Engineer: The target is a DUF503 domain-containing protein from Synergistales.

Target sequence: MTGVPKIFLAITLMTIRIPSAGSLKDRRHVVKSLIDLLRKRLNVSVSDLGPDNTWDLAYIAVASVTSSAKEAESLLDAVERSVLSAEAKNGFEIINFDREVEYYGQIKG

Starting binder sequence: SEVEEETERELDKMEEELKKKASPELVRIFQVLFEHFMKKAREAGTPAAFRLVHVILTAIYKRLLELAKEEAEEAAKQ

Predicted starting complex, target first:
């Protein structure tokens, strides 16, 4: 019990639209800018999940691991605030955030 | 699939790096979560699912490396 590391996995999946995009190149630019912003502001792992062949839609995953549930929830709040504050200026629209915190304190094998 | 195989290869590399730097306990945590998330991704069977697993396991890996560094620093003080 004591001495086992506390693993709180903080995940959010966000769905965005890029209404001004007219090409996959436009999509890559917008998505890269968002990913770079999140990595710069927060200690998170971020990835573009696709879809690969649609230029006005992206699913972006953000993950991090913290030592407490409170810290995990605060991190996910910060992710959402950062994305929402960037929405108008960066040419994307947030459709949905789907967030989850999972605890892995007792790993059985 | 190509995405599945590449994801598994990248995660195997993370596991091997962790074995070099971390206690067996931390390595076991990574292994359990690796198997857990890969199973879920295979059930979904989409490239997006494997990309999600990669981002999640990367976050776990980074945290476990931080913990391994703290363990080494504490051992050095004793």
């Amino acid at each position: 019990m004591t001495g086992v590391p506390k693993i709180f996995l903080a995940i959010t999946l966000m769905t965005i639209r890029i209404p001004s995009a007219g090409s996959l190149k436009d999509r890559r630019h917008v998505v890269k800018s968002l990913i770079d912003l999140l990595r710069k502001r927060l200690n998170v792992s971020v990835s573009d999940l696709g879809p690969d062949n649609t230029w006005d839609l992206a699913y972006i995953a953000v993950a991090s691991v913290t030592s407490s549930a409170k810290e995990a929830e605060s991190l996910l709040d910060a992710v959402e605030r950062s994305v929402l504050s960037a929405e108008a200026k960066n040419g994307f629209e947030i459709i949905n955030f789907d967030r989850e915190v999972e605890y892995y304190g007792q790993i059985k094998g | 699939s190509e995405v599945e195989e590449e994801t598994e290869r990248e995660l195997d590399k993370m596991e091997e790096e962790l074995k070099k730097k971390a206690s067996p306990e931390l390595v076991r945590i990574f292994q359990v979560l690796f198997e857990h998330f890969m199973k879920k991704a295979r059930e979904a069977g989409t490239p997006a699912a494997f990309r999600l697993v990669h981002v999640i396991l990367t976050a776990i890996y980074k945290r476990l490396l931080e913990l391994a560094k703290e363990e080494a620093e504490e051992a050095a003080k004793q």

Analyst: Every structure here, and every gain, loss or neutral effect, is computed rather than measured.

Engineer: Binder Leu52, in helix 3, rests against target Leu49. Is L52I an upgrade or a downgrade?

Analyst: A predicted downgrade, so leucine stays. Isoleucine still meets Leu49, but binder Val55 trades target Val46 for Ala63. Branching nearer the backbone may shift how the helix sits.

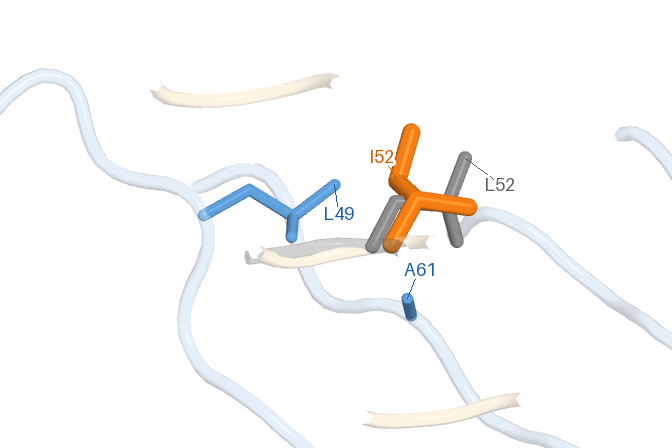
L52I beside target Leu49 and Ala61, with the old side chain gray, the new one orange and target residues blue. Dashes in these pictures mark polar contacts in a single prediction; some don't hold up in repeat predictions, and the text doesn't count them.

Engineer: Binder Ala68, in helix 3, has no stable target contact. Does A68G make a better or a worse binder?

Analyst: A better one, by prediction, and it becomes the working design. Glycine makes no stable contact either, so the contacts don't explain the gain.

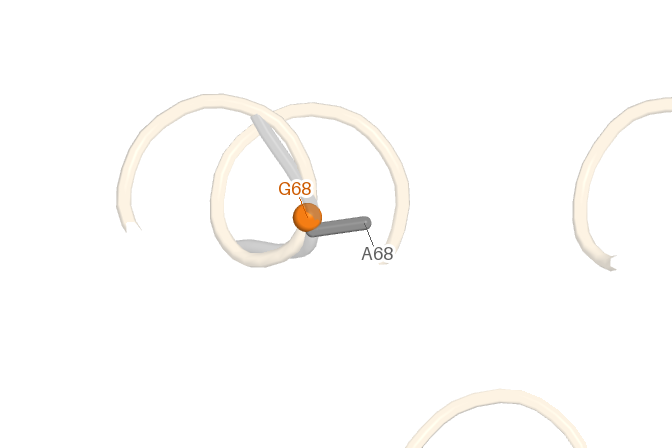
A68G, with no target residue near enough to show.

Engineer: Binder Ala59, in helix 3, sits against target Ala63 and Ser64. Which way does A59T shift affinity?

Analyst: Sharply downward in the predictions, so alanine stays. Threonine also reaches target Val65, but binder Val55 loses its backbone hydrogen bond to target Ser45, and binder Thr58 loses its contact there. The extra bulk probably pries the helix from the strands.

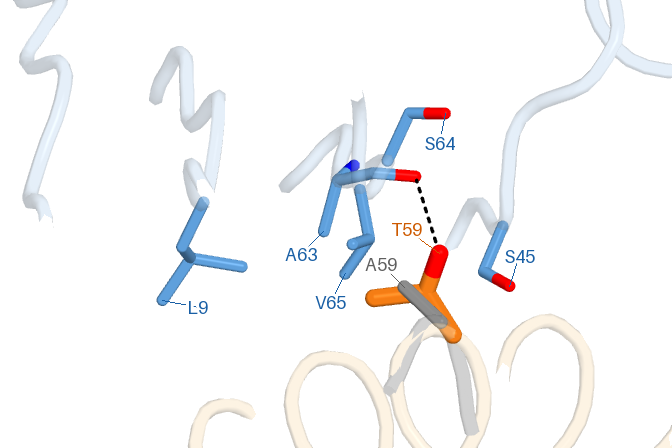
A59T among target Ser45, Ala63, Ser64 and Val65.

Engineer: Binder Arg63, in helix 3, touches target Val65. Should R63Y go into affinity maturation?

Analyst: Yes, it is predicted to boost binding, and it joins the working design. Tyrosine contacts target Ile7, Val65 and Thr66 and hydrogen-bonds to the Lys6 backbone. Its ring likely covers the nonpolar patch while its hydroxyl anchors it.

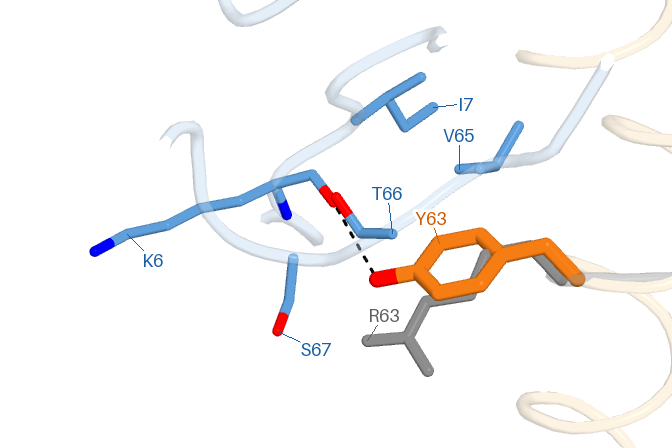
R63Y with target Lys6, Ile7, Val65 and Thr66.

Engineer: Binder His36, in helix 2, grazes target Tyr104. In helix 3, Ile60 meets target Val65 and Glu74 brushes target Met1. Would H36K, I60G and E74P together disrupt binding?

Analyst: Yes, modelled binding weakens, and the candidate is dropped. Lys36 contacts Tyr104 and forms a salt bridge with target Glu102, but Gly60 hardly reaches Val65 and Pro74 has no stable contact. Glycine and proline can both destabilize helices, though no single substitution can be blamed.

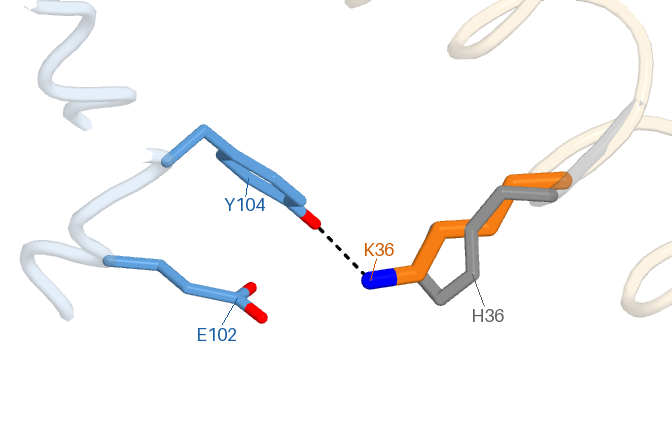
H36K beside target Glu102 and Tyr104.

Engineer: Binder Ile29, in helix 2, lies against target loop residues Pro5 and Ile107. Could I29T boost binding?

Analyst: No, predicted binding stays level, and isoleucine remains. Threonine keeps both contacts, perhaps because it is similarly branched. Binder Thr58 and Leu67 lose target Ser45 and Pro5, respectively, at no apparent cost.

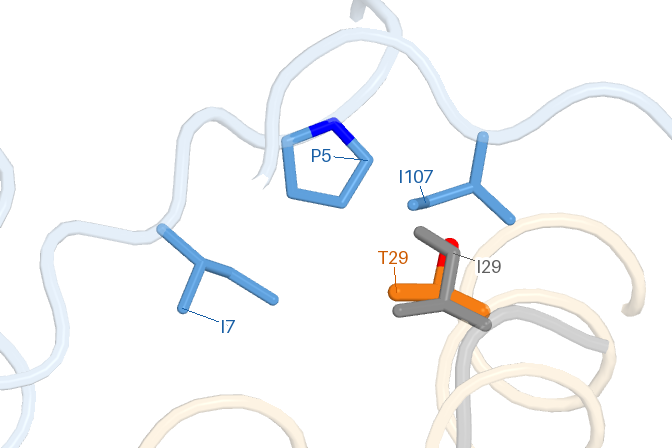
I29T with target Pro5, Ile7 and Ile107.

Engineer: Binder Ile56, in helix 3, contacts target strand residues Leu9 and Ile11. Is I56K an upgrade or a downgrade?

Analyst: Neither; it is a predicted sideways move and isn't adopted. Lysine keeps both contacts and adds a salt bridge to target Glu102. Losses elsewhere, including binder Tyr63's hydrogen bond, may offset the gains.

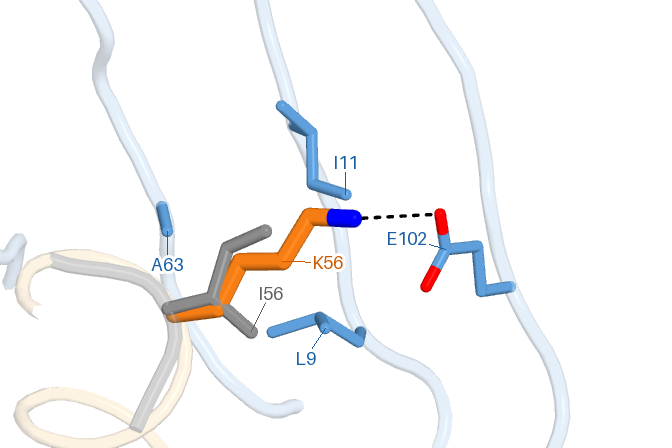
I56K with target Leu9, Ile11 and Glu102.

Engineer: Binder Tyr63 bonds to the target's Lys6 backbone and touches Ile7, Val65 and Thr66. Does Y63L make a better or a worse binder?

Analyst: A worse one, as modelled, so tyrosine stays. Leucine keeps only Val65, which binder Ile60 now loses. Hydrophobicity alone apparently cannot replace tyrosine's reach and hydroxyl.

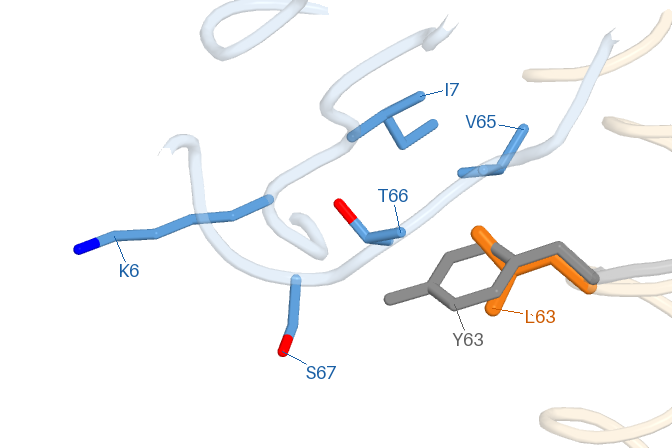
Y63L with target Lys6, Ile7, Val65 and Thr66.

Engineer: Binder Arg28, in helix 2, just brushes target Gly109. Which way does R28E shift affinity?

Analyst: Neither way; predicted affinity is about unchanged, and arginine remains. Glutamate makes no lasting contact, suggesting that charge matters little at this edge.

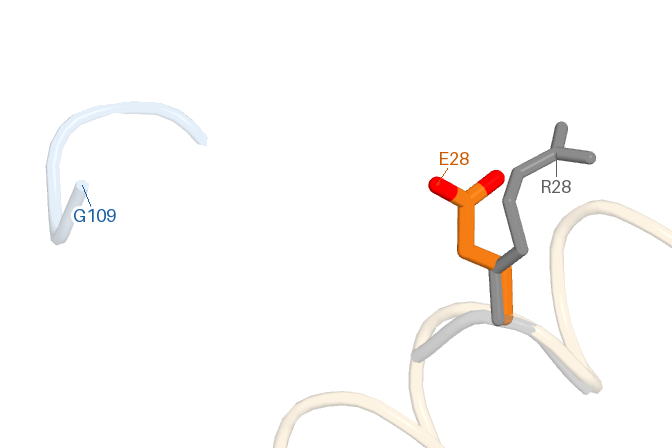
R28E near target Gly109.

Engineer: In binder helix 3, Val53 has no stable contact, Ile56 meets target Leu9 and Ile11, and Ile60 meets target Val65. Should V53A, I56K and I60L go into affinity maturation?

Analyst: Yes, together they raise predicted binding, and all enter the working design. Lys56 adds the salt bridge to target Glu102, Leu60 adds target Ile7, and Ala53 stays off the interface. Among other shifts, binder Ala48 replaces Leu52 against target Leu49. Since I56K alone is neutral, the gain likely needs at least one of its companions.

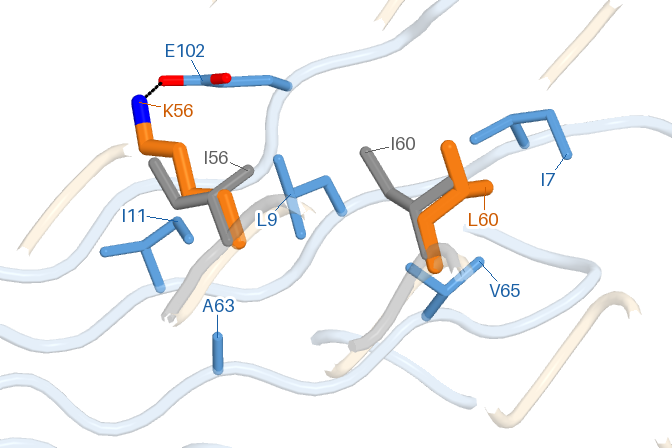
I56K and I60L with target Ile7, Leu9, Ile11, Val65 and Glu102.

Engineer: In binder helix 2, Ile29 touches target Pro5 and Ile107, Leu33 touches target Tyr104 and Ile107, and His36 grazes Tyr104. Would I29F, L33N and H36Y disrupt binding?

Analyst: Yes, predicted binding suffers, so none is kept. Phe29 spreads over target Ile7 and Tyr104 through Ile107, but Asn33 only skims Tyr104 and Tyr36 has no stable partner. Binder Arg28, Val32 and Phe37 also lose contacts. A polar residue in this hydrophobic patch may be responsible, though it isn't isolated.

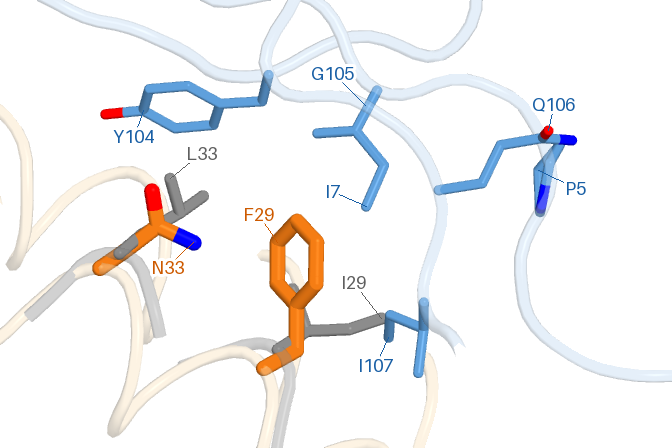
I29F and L33N with target Pro5, Ile7, Tyr104 and Ile107.

Engineer: Binder Arg28 now touches target Gly109, Ala48 in helix 3 touches target Leu49, and Ala59 meets target Ala63 and Ser64, with a backbone hydrogen bond to Ser45. Could R28L, A48Y and A59L boost binding?

Analyst: No, predicted binding falls steeply, and the candidate is dropped. No reliable bound arrangement emerges. Crowding at position 59 would fit the threonine result, but the other substitutions may contribute.

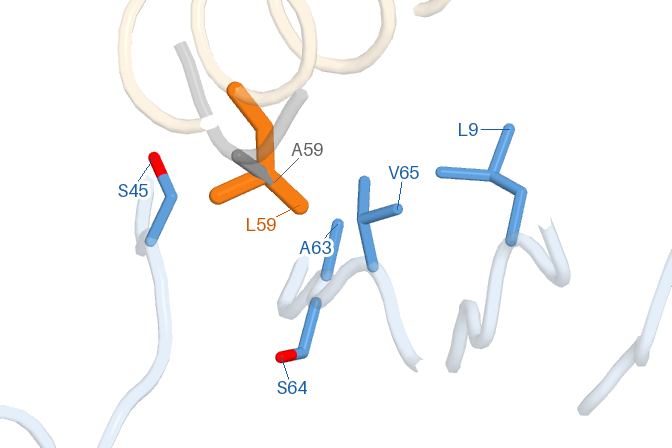
A59L among target Ser45, Ala63, Ser64 and Val65.

Engineer: Binder Thr58, in helix 3, leans on target Ser45. Is T58N an upgrade or a downgrade?

Analyst: Neither, by prediction, so threonine remains. Asparagine keeps the contact and adds a hydrogen bond to Ser45, which may merely replace one with water.

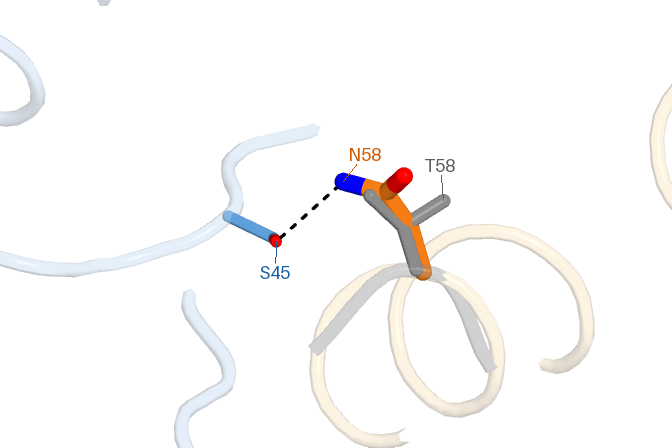
T58N beside target Ser45.

Engineer: Binder Ile29 and Leu33 together cover target Pro5, Tyr104 and Ile107, while binder Tyr63 engages target Lys6, Val65 and Thr66. Do I29F, L33F and Y63M make a better or a worse binder?

Analyst: A far worse one in the predictions, so none is kept. Phe29 meets target Ile7 and Ile107, and Phe33 only Tyr104. Met63 touches Ile7, Val65 and Thr66 without the Lys6 hydrogen bond, and binder Lys56 loses its salt bridge. The rings may displace helix 2, compounding those polar losses.

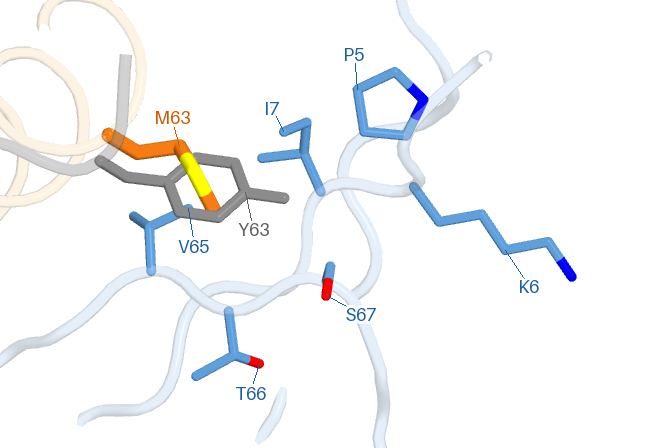
Y63M with target Lys6, Ile7, Val65 and Thr66.

Engineer: Binder Leu52 now grazes target Leu49 and Ala61, Ala59 meets target Ser45, Ala63 and Ser64, and Tyr63 engages target Lys6, Val65 and Thr66. Which way do L52E, A59K and Y63M shift affinity?

Analyst: Far downward, as computed, and the working design stands. The binder can't be placed with confidence, so new contacts are unknown. Burying a long, charged lysine at position 59 is one plausible cause.

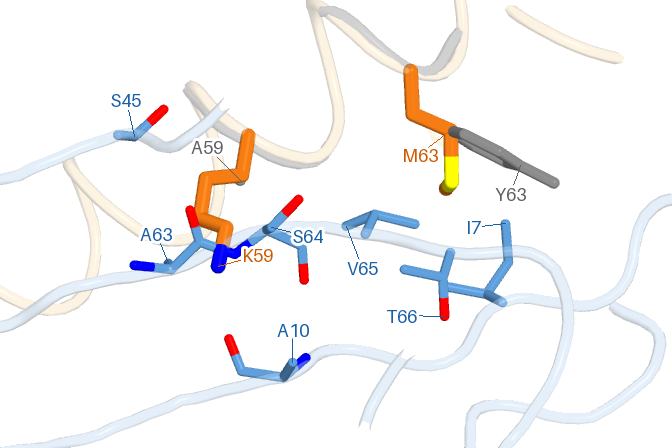
Y63M and A59K, laid onto the earlier design's pose, with target Ile7, Ser45, Ala63 and Val65.

Engineer: Binder Phe37, in helix 2, contacts target Leu9 and Tyr104. Should F37Y go into affinity maturation?

Analyst: It's optional; predicted binding is unaffected, and phenylalanine stays. Tyrosine keeps Leu9 and hydrogen-bonds to target Glu102, but gives up Tyr104. That loss, with others at binder Arg28, Val32 and Ala59, may cancel the gain.

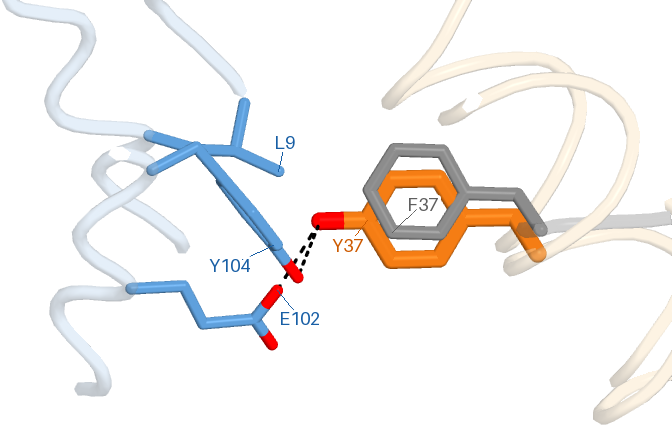
F37Y with target Leu9, Glu102 and Tyr104.

Engineer: Binder Leu67, in helix 3, rests on target Pro5. Would L67W disrupt binding?

Analyst: No, modelled binding looks undisturbed, and leucine remains. Tryptophan covers target Val4 and Pro5, and binder Tyr63 also reaches Pro5. This stretch near the target's terminus may be too exposed to reward more packing.

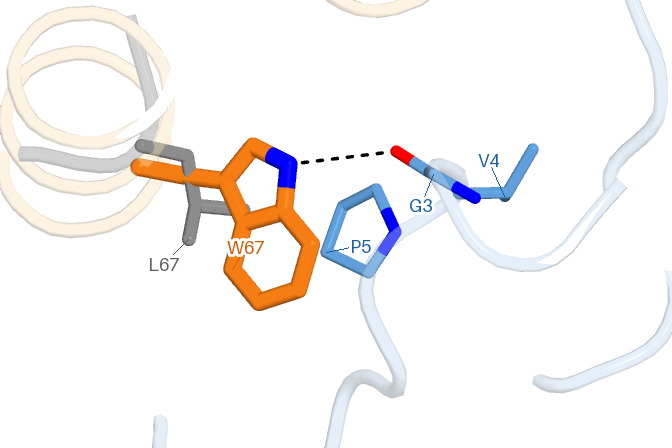
L67W with target Gly3, Val4 and Pro5.

Engineer: Binder Tyr63 still bonds to the target's Lys6 backbone and touches Val65 and Thr66. Could Y63L boost binding in the current working design?

Analyst: No, it again reduces predicted binding, so tyrosine stays. Leucine holds only Val65. A new hydrogen bond from binder Lys62 to the target's Val44 backbone apparently doesn't compensate.

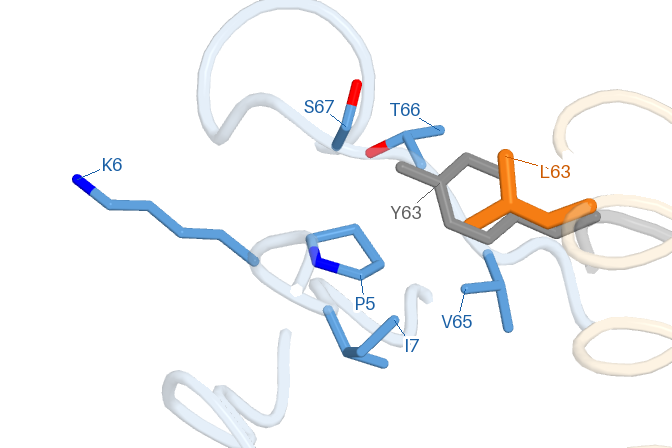
Y63L with target Pro5, Lys6, Val65 and Thr66.

Engineer: Binder Ala59 lies against target Ala63 and Ser64, its backbone bonded to Ser45. Is A59W an upgrade or a downgrade?

Analyst: A large predicted downgrade, so alanine stays. No dependable complex emerges. Tryptophan probably cannot fit where the helix runs so close to the strands.

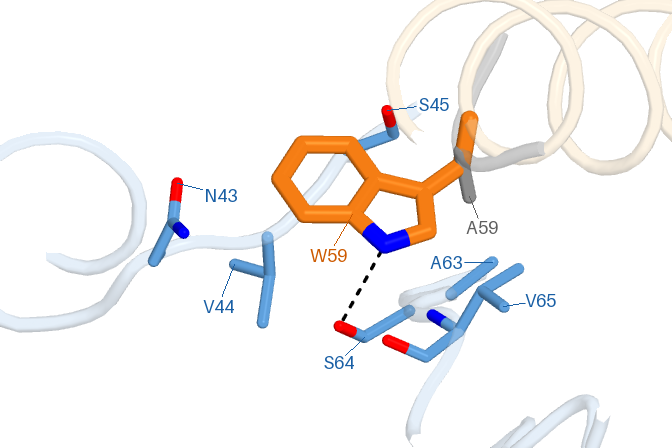
A59W among target Val44, Ser45, Ala63, Ser64 and Val65.

Engineer: Which design is best overall?

Analyst: The one carrying V53A, I56K, I60L, R63Y and A68G. It is predicted to bind far better than the start, with a confidently modelled interface.

Final sequence: SEVEEETERELDKMEEELKKKASPELVRIFQVLFEHFMKKAREAGTPAAFRLAHVKLTALYKYLLELGKEEAEEAAKQ

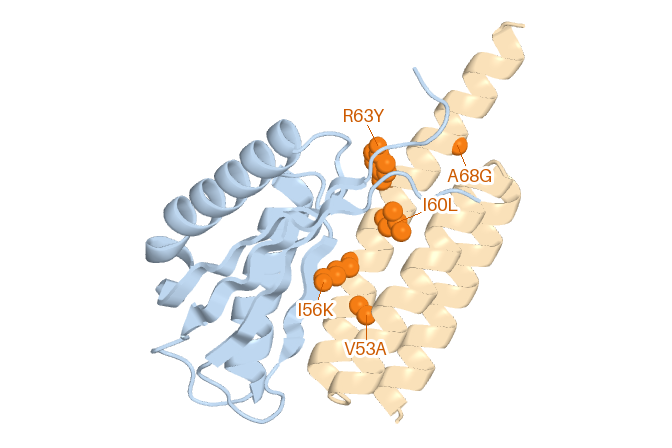
The final complex, with the target pale blue, the binder pale orange and side chains that differ from the start as orange spheres.

Engineer: What does this target want from a binder?

Analyst: The predictions favor a helix lying close along the target's strands, with a small alanine at binder position 59 and a tyrosine at 63 that both packs and bonds to the target's Lys6 backbone. Binder Val55 and Leu60 supply nonpolar packing, while Arg51 and Lys56 pair with target Asp52 and Glu102. Ala53, Lys56 and Leu60 are favored as a set, and Gly68 helps for unclear reasons. On helix 2, hydrophobic Ile29, Val32, Leu33 and Phe37 cover target Pro5, Leu9, Tyr104 and Ile107.

Binder positions 28, 58 and 67 tolerate the single substitutions tried, and an added hydrogen bond or salt bridge alone need not help. The predictions argue against isoleucine at 52, the combinations that remodel 29 and 33, and the one placing glycine at 60 and proline at 74. Above all, they disfavor replacing Tyr63 or enlarging Ala59.